Mutations in a minibinder against a Dendroctonus ponderosae Impact domain protein

The starting design is a 65-residue minibinder that rests two helices and the loop between them against the Impact N-terminal domain-containing protein of Dendroctonus ponderosae. All structures and binding changes described here are computational predictions, not observations.

Target sequence: MIVESRNLNQENQPNGTNSTYLMMTESKKSNLDVVHGPTITERKSTFQGHVCRVTEVSQVEEFLADLTGRNKIANAKHNILAYRIGSDKFKIIEGFDSDGEKRGAEPVMHLLRVLDLTNVAVVVTRWYGGIFLRSDRYKCIRTAAQHALIAGGFIKE

Starting binder sequence: QIFLDYRTIPLEDGSIIDGANISEEGKKKLYEKFKSDVKESNEDDENNFDEEDFEGLLKLFIEPL

This is the structural model for those sequences.
């Protein structure tokens, strides 16, 4: 799915047909500031959080498009999403998608709620390592999200 | 004390469970919330959700950050 417009105003200098493909590959420089946290490895599974400040659901879609445009992330087993958007203190829009990791968005959404964080989207990417983690996966997911939130400046250590 | 040391867990009926002092009634409500995800299939799928998965997830909800 392609969700980003072509960038007609970037400094990417075209040379005909090839410049068109290059602009699609590099995508329009977005207003989104995506921050990638450190990876966590547990019994060969690798987890990494990604965070982005968002003020509306369309930006969550842009965030996902940016991530899935990156080959390594697109090829991961799961990209677990949670977000909270607040326009004022009385209206909170929440959304999540565990992307096949059953209940995997729960620890991320819980983290956002407990910390009272809004205007943020988090994705936790899991590359499956071949060994079942059972419930340990939930702590890994939460920790990856925490690391990304710290890296993005949303919380302190 | 910082607010982050206190956990609240909202339920579908609008009630809130105090994560720092979960009553037996609150724990029962949490089990009911997650009960539909307790194992439905043979154990061959990494993404099965059994009682061990539930207890592990519950622990994260009730522990301080």
């Amino acid at each position: 799915m392609i969700v980003e417009s072509r960038n007609l105003n970037q400094e990417n200098q075209p040379n005909g047909t090839n410049s068109t493909y290059l602009m699609m590959t590099e995508s329009k420089k977005s207003n989104l500031d995506v921050v990638h946290g450190p990876t966590i490895t547990e019994r060969k599974s690798t987890f990494q959080g990604h965070v982005c400040r968002v003020t509306e659901v369309s930006q969550v879609e842009e965030f996902l498009a940016d991530l899935t445009g990156r080959n390594k992330i697109a090829n991961a087993k799961h990209n677990i999403l949670a977000y909270r958007i607040g326009s004022d203190k009385f209206k909170i829009i929440e959304g999540f998608d565990s992307d096949g990791e059953k209940r995997g968005a729960e620890p991320v959404m819980h983290l956002l709620r407990v910390l009272d964080l809004t205007n943020v989207a988090v994705v936790v990417t899991r590359w499956y390592g071949g060994i079942f983690l059972r419930s340990d996966r939930y702590k890994c997911i939460r920790t990856a999200a925490q690391h990304a939130l710290i890296a993005g400046g949303f919380i302190k250590e | 004390q910082i607010f982050l040391d206190y956990r609240t867990i909202p339920l579908e009926d609008g009630s809130i469970i105090d994560g720092a002092n979960i009553s037996e009634e609150g724990k029962k409500k949490l089990y009911e919330k997650f009960k539909s995800d307790v194992k439905e299939s043979n154990e061959d799928d990494e993404n099965n959700f059994d009682e061990e998965d539930f207890e592990g997830l519950l622990k994260l909800f009730i522990e301080p950050l």

Residues numbered above 65 always belong to the target. In the binder's first helix, Phe34 and Asp37 meet target Arg103. The acidic Glu46, Asp50, Glu52 and Asp53 pair with a basic patch formed by target Arg126, Arg134 and Arg137. Leu57, Leu60 and Phe61 of the second helix cover the target's helical surface, and the terminal Leu65 lies against Leu111, Val114, Leu115 and Arg142. Each trial alters the parent sequence, meaning the best design so far.

Trial 1, with lysine in place of Glu52 and asparagine in place of Asp53, seems to hurt predicted binding greatly. These second-helix acids form salt bridges with target Arg134 and Arg137, respectively. The variant cannot be placed reliably, but reversing one charge and removing the other probably suits this basic patch poorly.

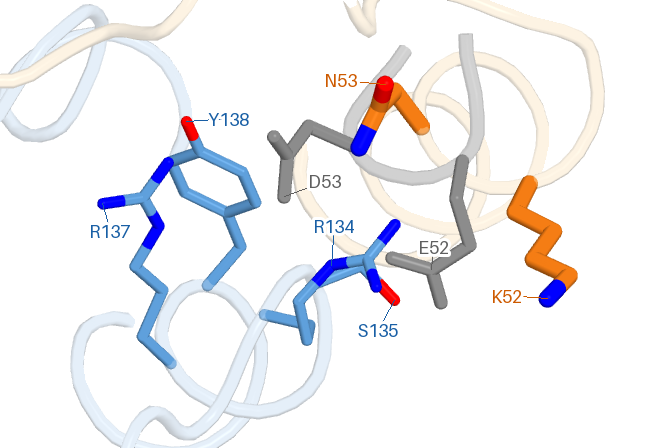
Lysine in place of Glu52 and asparagine in place of Asp53, overlaid on the parent pose near Arg134, Ser135 and Arg137, with old side chains gray, new ones orange and target residues blue. Each close-up shows one of several predicted models, with close polar atoms joined by dashes; the text goes by what most predictions agree on, which may be fewer bonds.

As long as it carries trial 2's tyrosine in place of Leu4 and phenylalanine in place of Asp44, the binder is expected to underperform the parent sequence. Of these loop residues, Leu4 has no lasting target contact and Asp44 only grazes Phe132. The variant's placement is uncertain, and the contacts do not explain the loss.

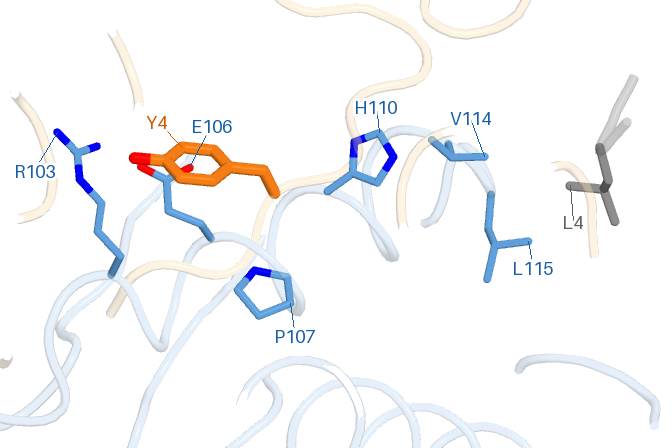
Tyrosine in place of Leu4, overlaid on the parent pose near target His110, Val114 and Leu115.

In trial 3, aspartate in place of Glu46 and isoleucine in place of Phe61 tighten the modelled grip. The shorter loop acid keeps the Arg126 salt bridge, avoids the like charge of Glu101 and hydrogen bonds to the target backbone at Leu133 and Arg134. Ile61 holds His110 but leaves Glu106. Either mutation could be responsible, and both carry forward.

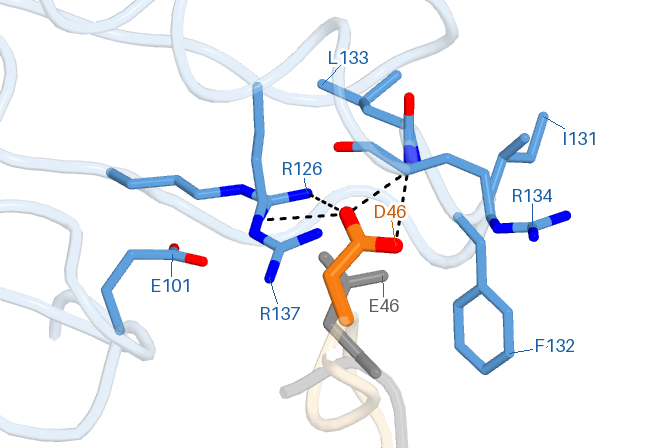
Aspartate in place of Glu46, with target Glu101, Arg126, Leu133 and Arg134.

Trial 4, with tyrosine in place of Asp50 and asparagine in place of Ile61, appears to weaken predicted binding sharply. Tyr50 still touches target Arg134 but cannot form the salt bridge, and nearby Glu52 loses its hydrogen bonds to Ser135. Asn61 retains the His110 contacts, so the missing charge is a plausible, though unisolated, cause.

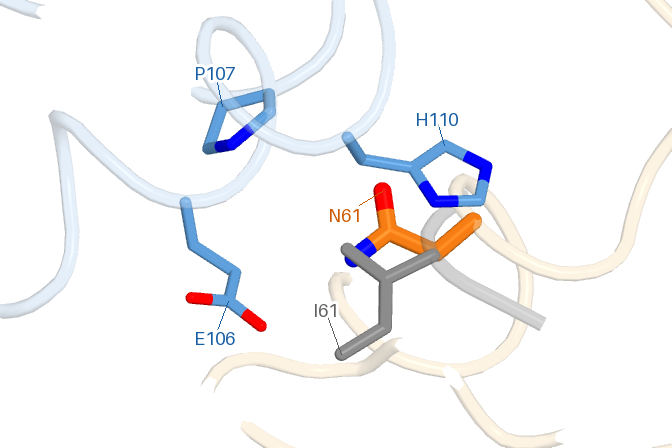
Asparagine in place of Ile61, with target Glu106, Pro107 and His110.

With methionine in place of Glu43 and arginine in place of Leu57, the trial 5 binder is predicted to trail the parent sequence. Position 43 has little contact either way. Arg57 gains a salt bridge to target Glu106 but gives up Pro107 and brings positive charge near Arg103. The binder moves and loses the Asp37 bridge to Arg103, which may outweigh the gain.

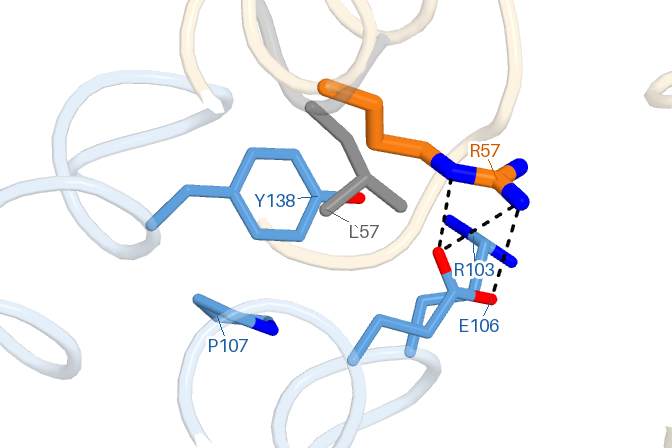
Arginine in place of Leu57, with target Arg103, Glu106, Pro107 and Tyr138.

In trial 6, leucine in place of Lys39 and glutamate in place of Asp46 strengthen the computed grip. Position 39, in the first helix, loses a backbone hydrogen bond with target Lys102, while Glu46 keeps the bonds to Leu133 and Arg134 but lacks the Arg126 bridge. The benefit may come from repositioning, which brings binder Thr8 to Arg113 and Pro10 to Phe96 and Arg113. Both mutations are kept.

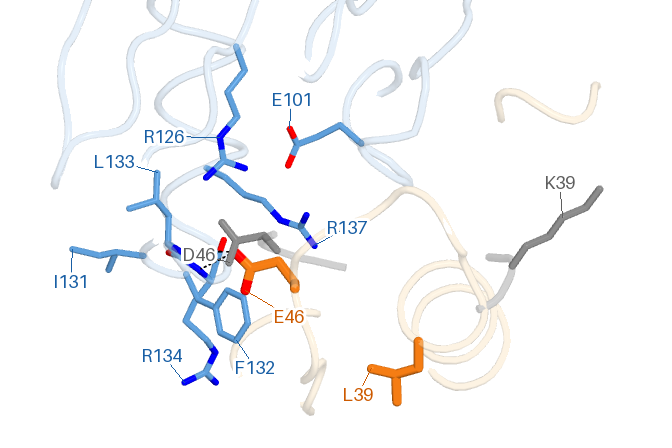
Glutamate in place of Asp46 and leucine in place of Lys39, with target Arg126, Phe132 and Arg137.

Trial 7, with phenylalanine in place of Ile61 and valine in place of Pro64, seems to hurt predicted binding. Phe61 touches target Glu106 and His110 but loses isoleucine's Pro107 contact and backbone hydrogen bond to His110. Position 64 stays off the target, suggesting that the ring fits less well, although losing proline could also matter.

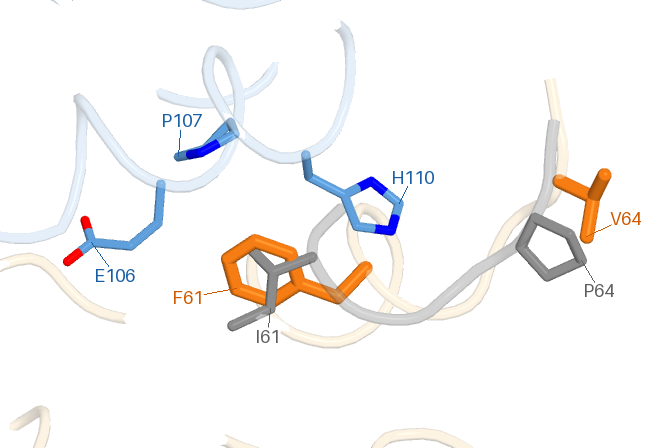
Phenylalanine in place of Ile61 and valine in place of Pro64, with target Glu106, Pro107 and His110.

Given alanine in place of Lys33 and glutamine in place of Asp50, the trial 8 binder is expected to fall far behind the parent sequence. No dependable arrangement emerges. Removing Lys33 should relieve repulsion from target Arg103, so suspicion falls on the loss of Asp50's salt bridge to Arg134, as in trial 4.

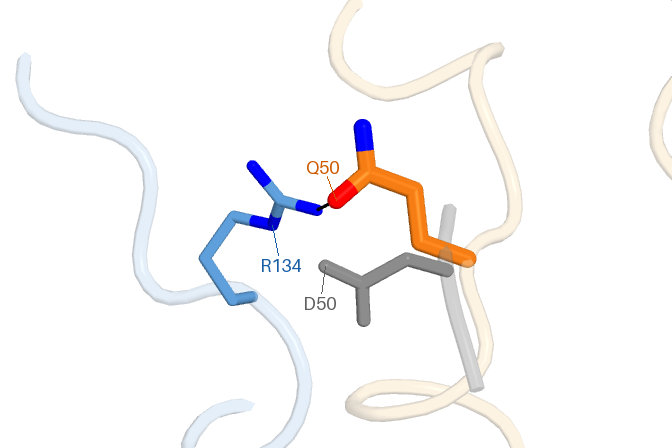
Glutamine in place of Asp50, with target Arg134.

In trial 9, tryptophan in place of Ser41 and valine in place of Leu65 loosen the modelled grip greatly. Trp41 touches target Lys102 as serine does, while the shorter Val65 reaches Leu111 and Val114 but not Leu115. The binder moves, and Glu46 loses its bond to Arg134. Added loop bulk and reduced hydrophobic contact may both contribute.

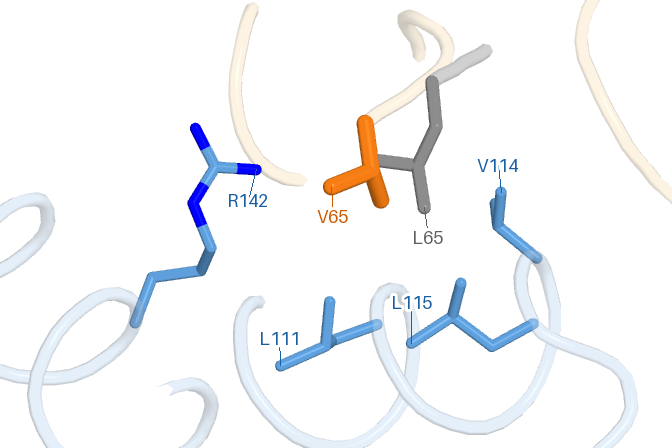
Valine in place of Leu65, with target Leu111, Val114, Leu115 and Arg142.

Trial 10, with arginine in place of Leu11 and tyrosine in place of Asn47, appears to damage predicted binding severely. Leu11, on the binder's strand, rests against target Glu106, and Asn47 against Phe132. Neither replacement holds a contact, and the displaced binder also loses Glu12's hydrogen bond to the Ser98 backbone.

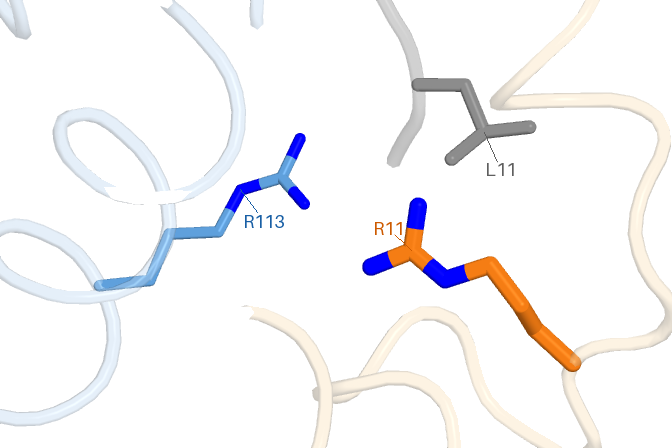
Arginine in place of Leu11 near target Arg113, with the parent overlaid on the new pose.

With serine in place of Asp44 and leucine in place of Phe49, the trial 11 binder is predicted to underperform the parent sequence by a wide margin. In the parent, Asp44 hydrogen bonds with target Gly100 and Lys102 and pairs with Arg137, while Phe49 meets Tyr138. The variant has no reliable placement, perhaps because the loop loses both a charge and an aromatic ring.

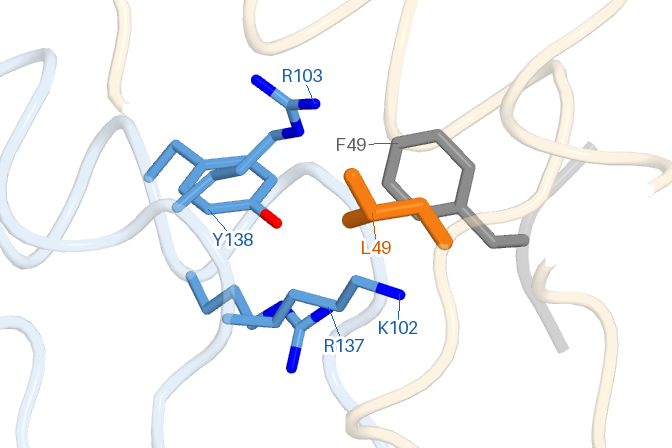
Leucine in place of Phe49, with target Lys102, Arg103, Arg137 and Tyr138.

In trial 12, asparagine in place of Glu12 and glutamate in place of Asn48 leave the computed grip about the same. Asn12 gives up contacts with target Phe96, Asp97 and Ser98, whereas Glu48 gains a salt bridge to Arg134. These effects may cancel, and neither mutation is kept.

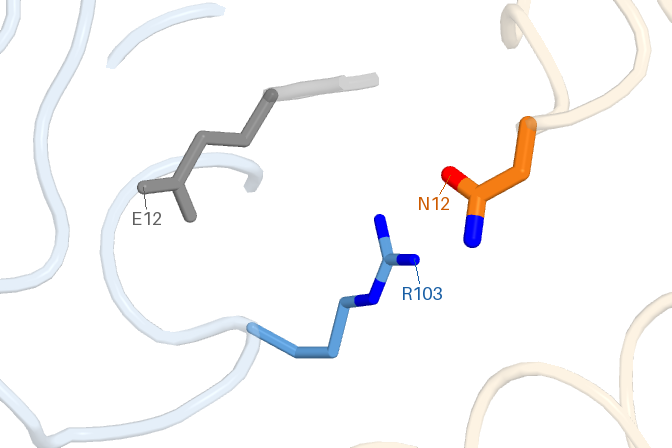
Asparagine in place of Glu12 near target Arg103, with the parent overlaid on the new pose.

Trial 13, with lysine in place of Glu43 and isoleucine in place of Leu57, seems to reduce predicted binding. Lys43 loses the contact with target Gly100, and Ile57 keeps Tyr138 but not Arg103 or Pro107. The binder resettles, possibly because isoleucine branches closer to the backbone or because lysine makes the loop less acidic.

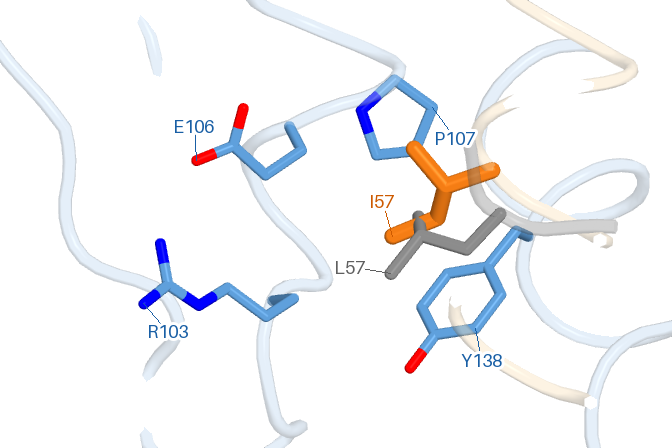
Isoleucine in place of Leu57, with target Arg103, Pro107 and Tyr138.

As long as it includes trial 14's arginine in place of Lys33 and valine in place of Phe34, the binder is expected to bind far more weakly than the parent sequence. Both new first-helix residues merely brush target Arg103, and the binder moves, separating Pro10 from Phe96. Valine may be too small to replace the ring against Arg103.

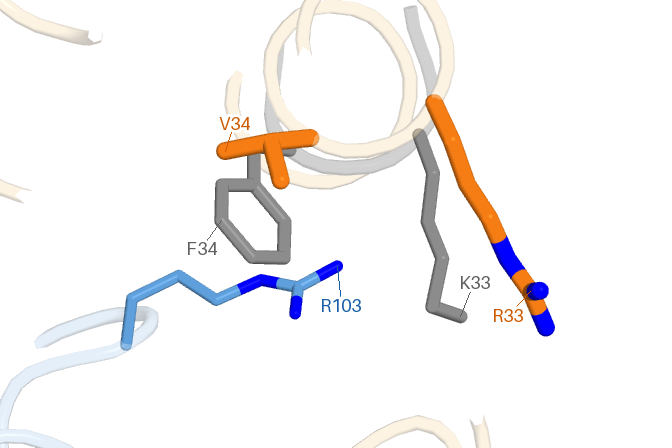
Arginine in place of Lys33 and valine in place of Phe34, with target Arg103.

In trial 15, leucine in place of Glu46 and methionine in place of Glu63 loosen the modelled grip. Leu46 touches target Arg134, but its nonpolar side chain cannot hydrogen bond to the backbone there or at Leu133. Met63 preserves the backbone bond to His110, making position 46 the likelier cause.

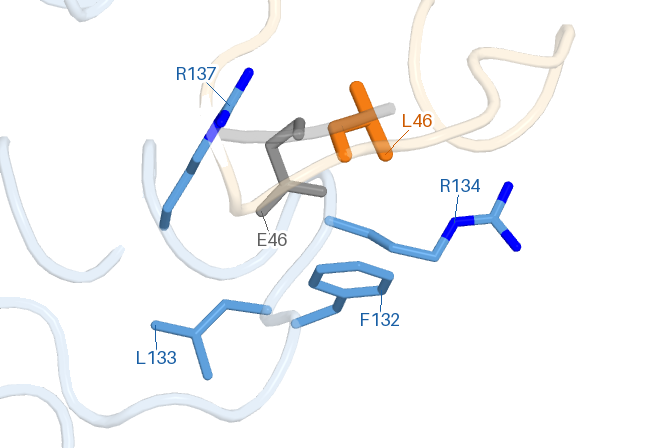
Leucine in place of Glu46, with target Phe132, Leu133, Arg134 and Arg137.

Trial 16, with valine in place of Asp53 and glutamate in place of Gly56, seems to help predicted binding. Val53 trades a salt bridge and hydrogen bond for packing against target Arg134, Ser135 and Tyr138. One helical turn away, Glu56 pairs with Lys139, and Glu46 also gains bridges to Arg126 and Arg137. The mutations' separate effects are unknown, and both carry forward.

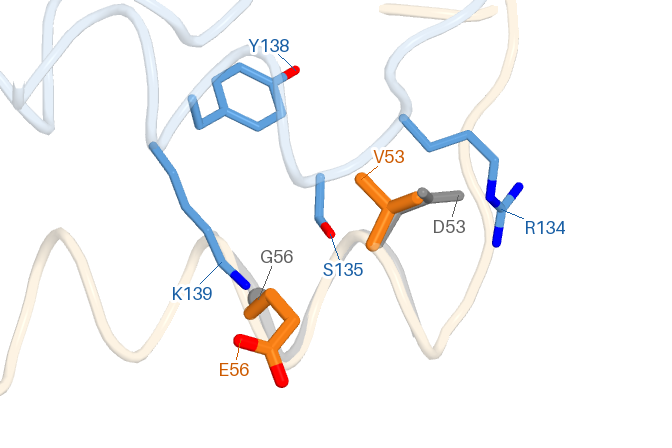
Valine in place of Asp53 and glutamate in place of Gly56, with target Arg134, Ser135, Tyr138 and Lys139.

With leucine in place of Ile22 and tyrosine in place of Leu30, the trial 17 binder is predicted to fall far short of the parent sequence. Neither position has a lasting target contact before or after, yet the binder moves and Glu12 loses contacts with Asp97 and Ser98. Altered packing within the binder is a possible explanation.

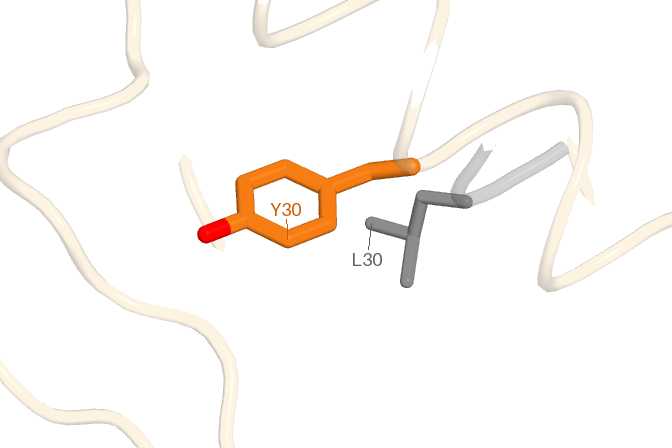
Tyrosine in place of Leu30, with the parent overlaid on the new pose and no target residue nearby.

The best design comes from trial 16, with a confidently modelled interface and far better predicted binding than the start. It carries Leu39, Val53, Glu56 and Ile61, while position 46 is back to glutamate.

Final binder sequence: QIFLDYRTIPLEDGSIIDGANISEEGKKKLYEKFKSDVLESNEDDENNFDEEVFEELLKLIIEPL

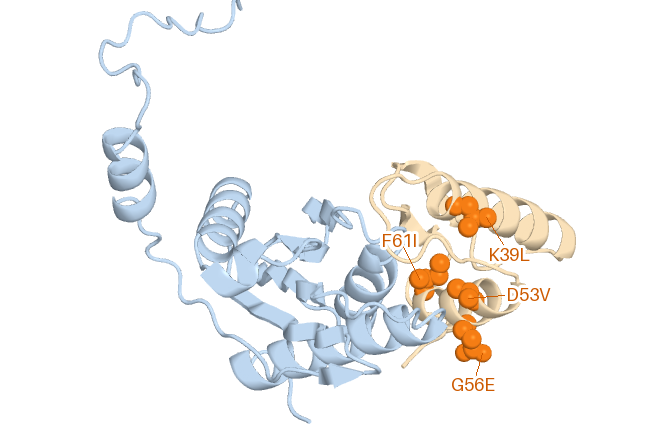
The final complex, with the target pale blue, the binder pale orange and side chains that differ from the start as orange spheres.

Against this target, the predictions favor acidic side chains facing the basic surface: binder Asp44 and Glu46 at Arg137, Glu46 at Arg126, Asp45 at Lys77, Asp50 and Glu52 at Arg134, Glu56 at Lys139, and Asp13 and Asp37 at Arg103. Either acid at position 46 can also hydrogen bond to the target backbone. Beside these charges, they favor well-fitted nonpolar residues: Phe34 against Arg103, Val53, Leu57, Leu60 and Ile61 across the surface around Pro107 and Tyr138, and Leu65 reaching Leu115. Binder residues 8 to 12 extend the interface toward Phe96 and Arg113.

Because the mutations come in pairs, advice on single positions remains an inference. The predictions argue against removing the acids at 44, 46, 50 or 52, although the one at 53 is replaceable alongside Glu56. They also disfavor shrinking Phe34 or Leu65, putting arginine or isoleucine at 57, and changing Ile22 and Leu30 together, even though those two lie off the interface.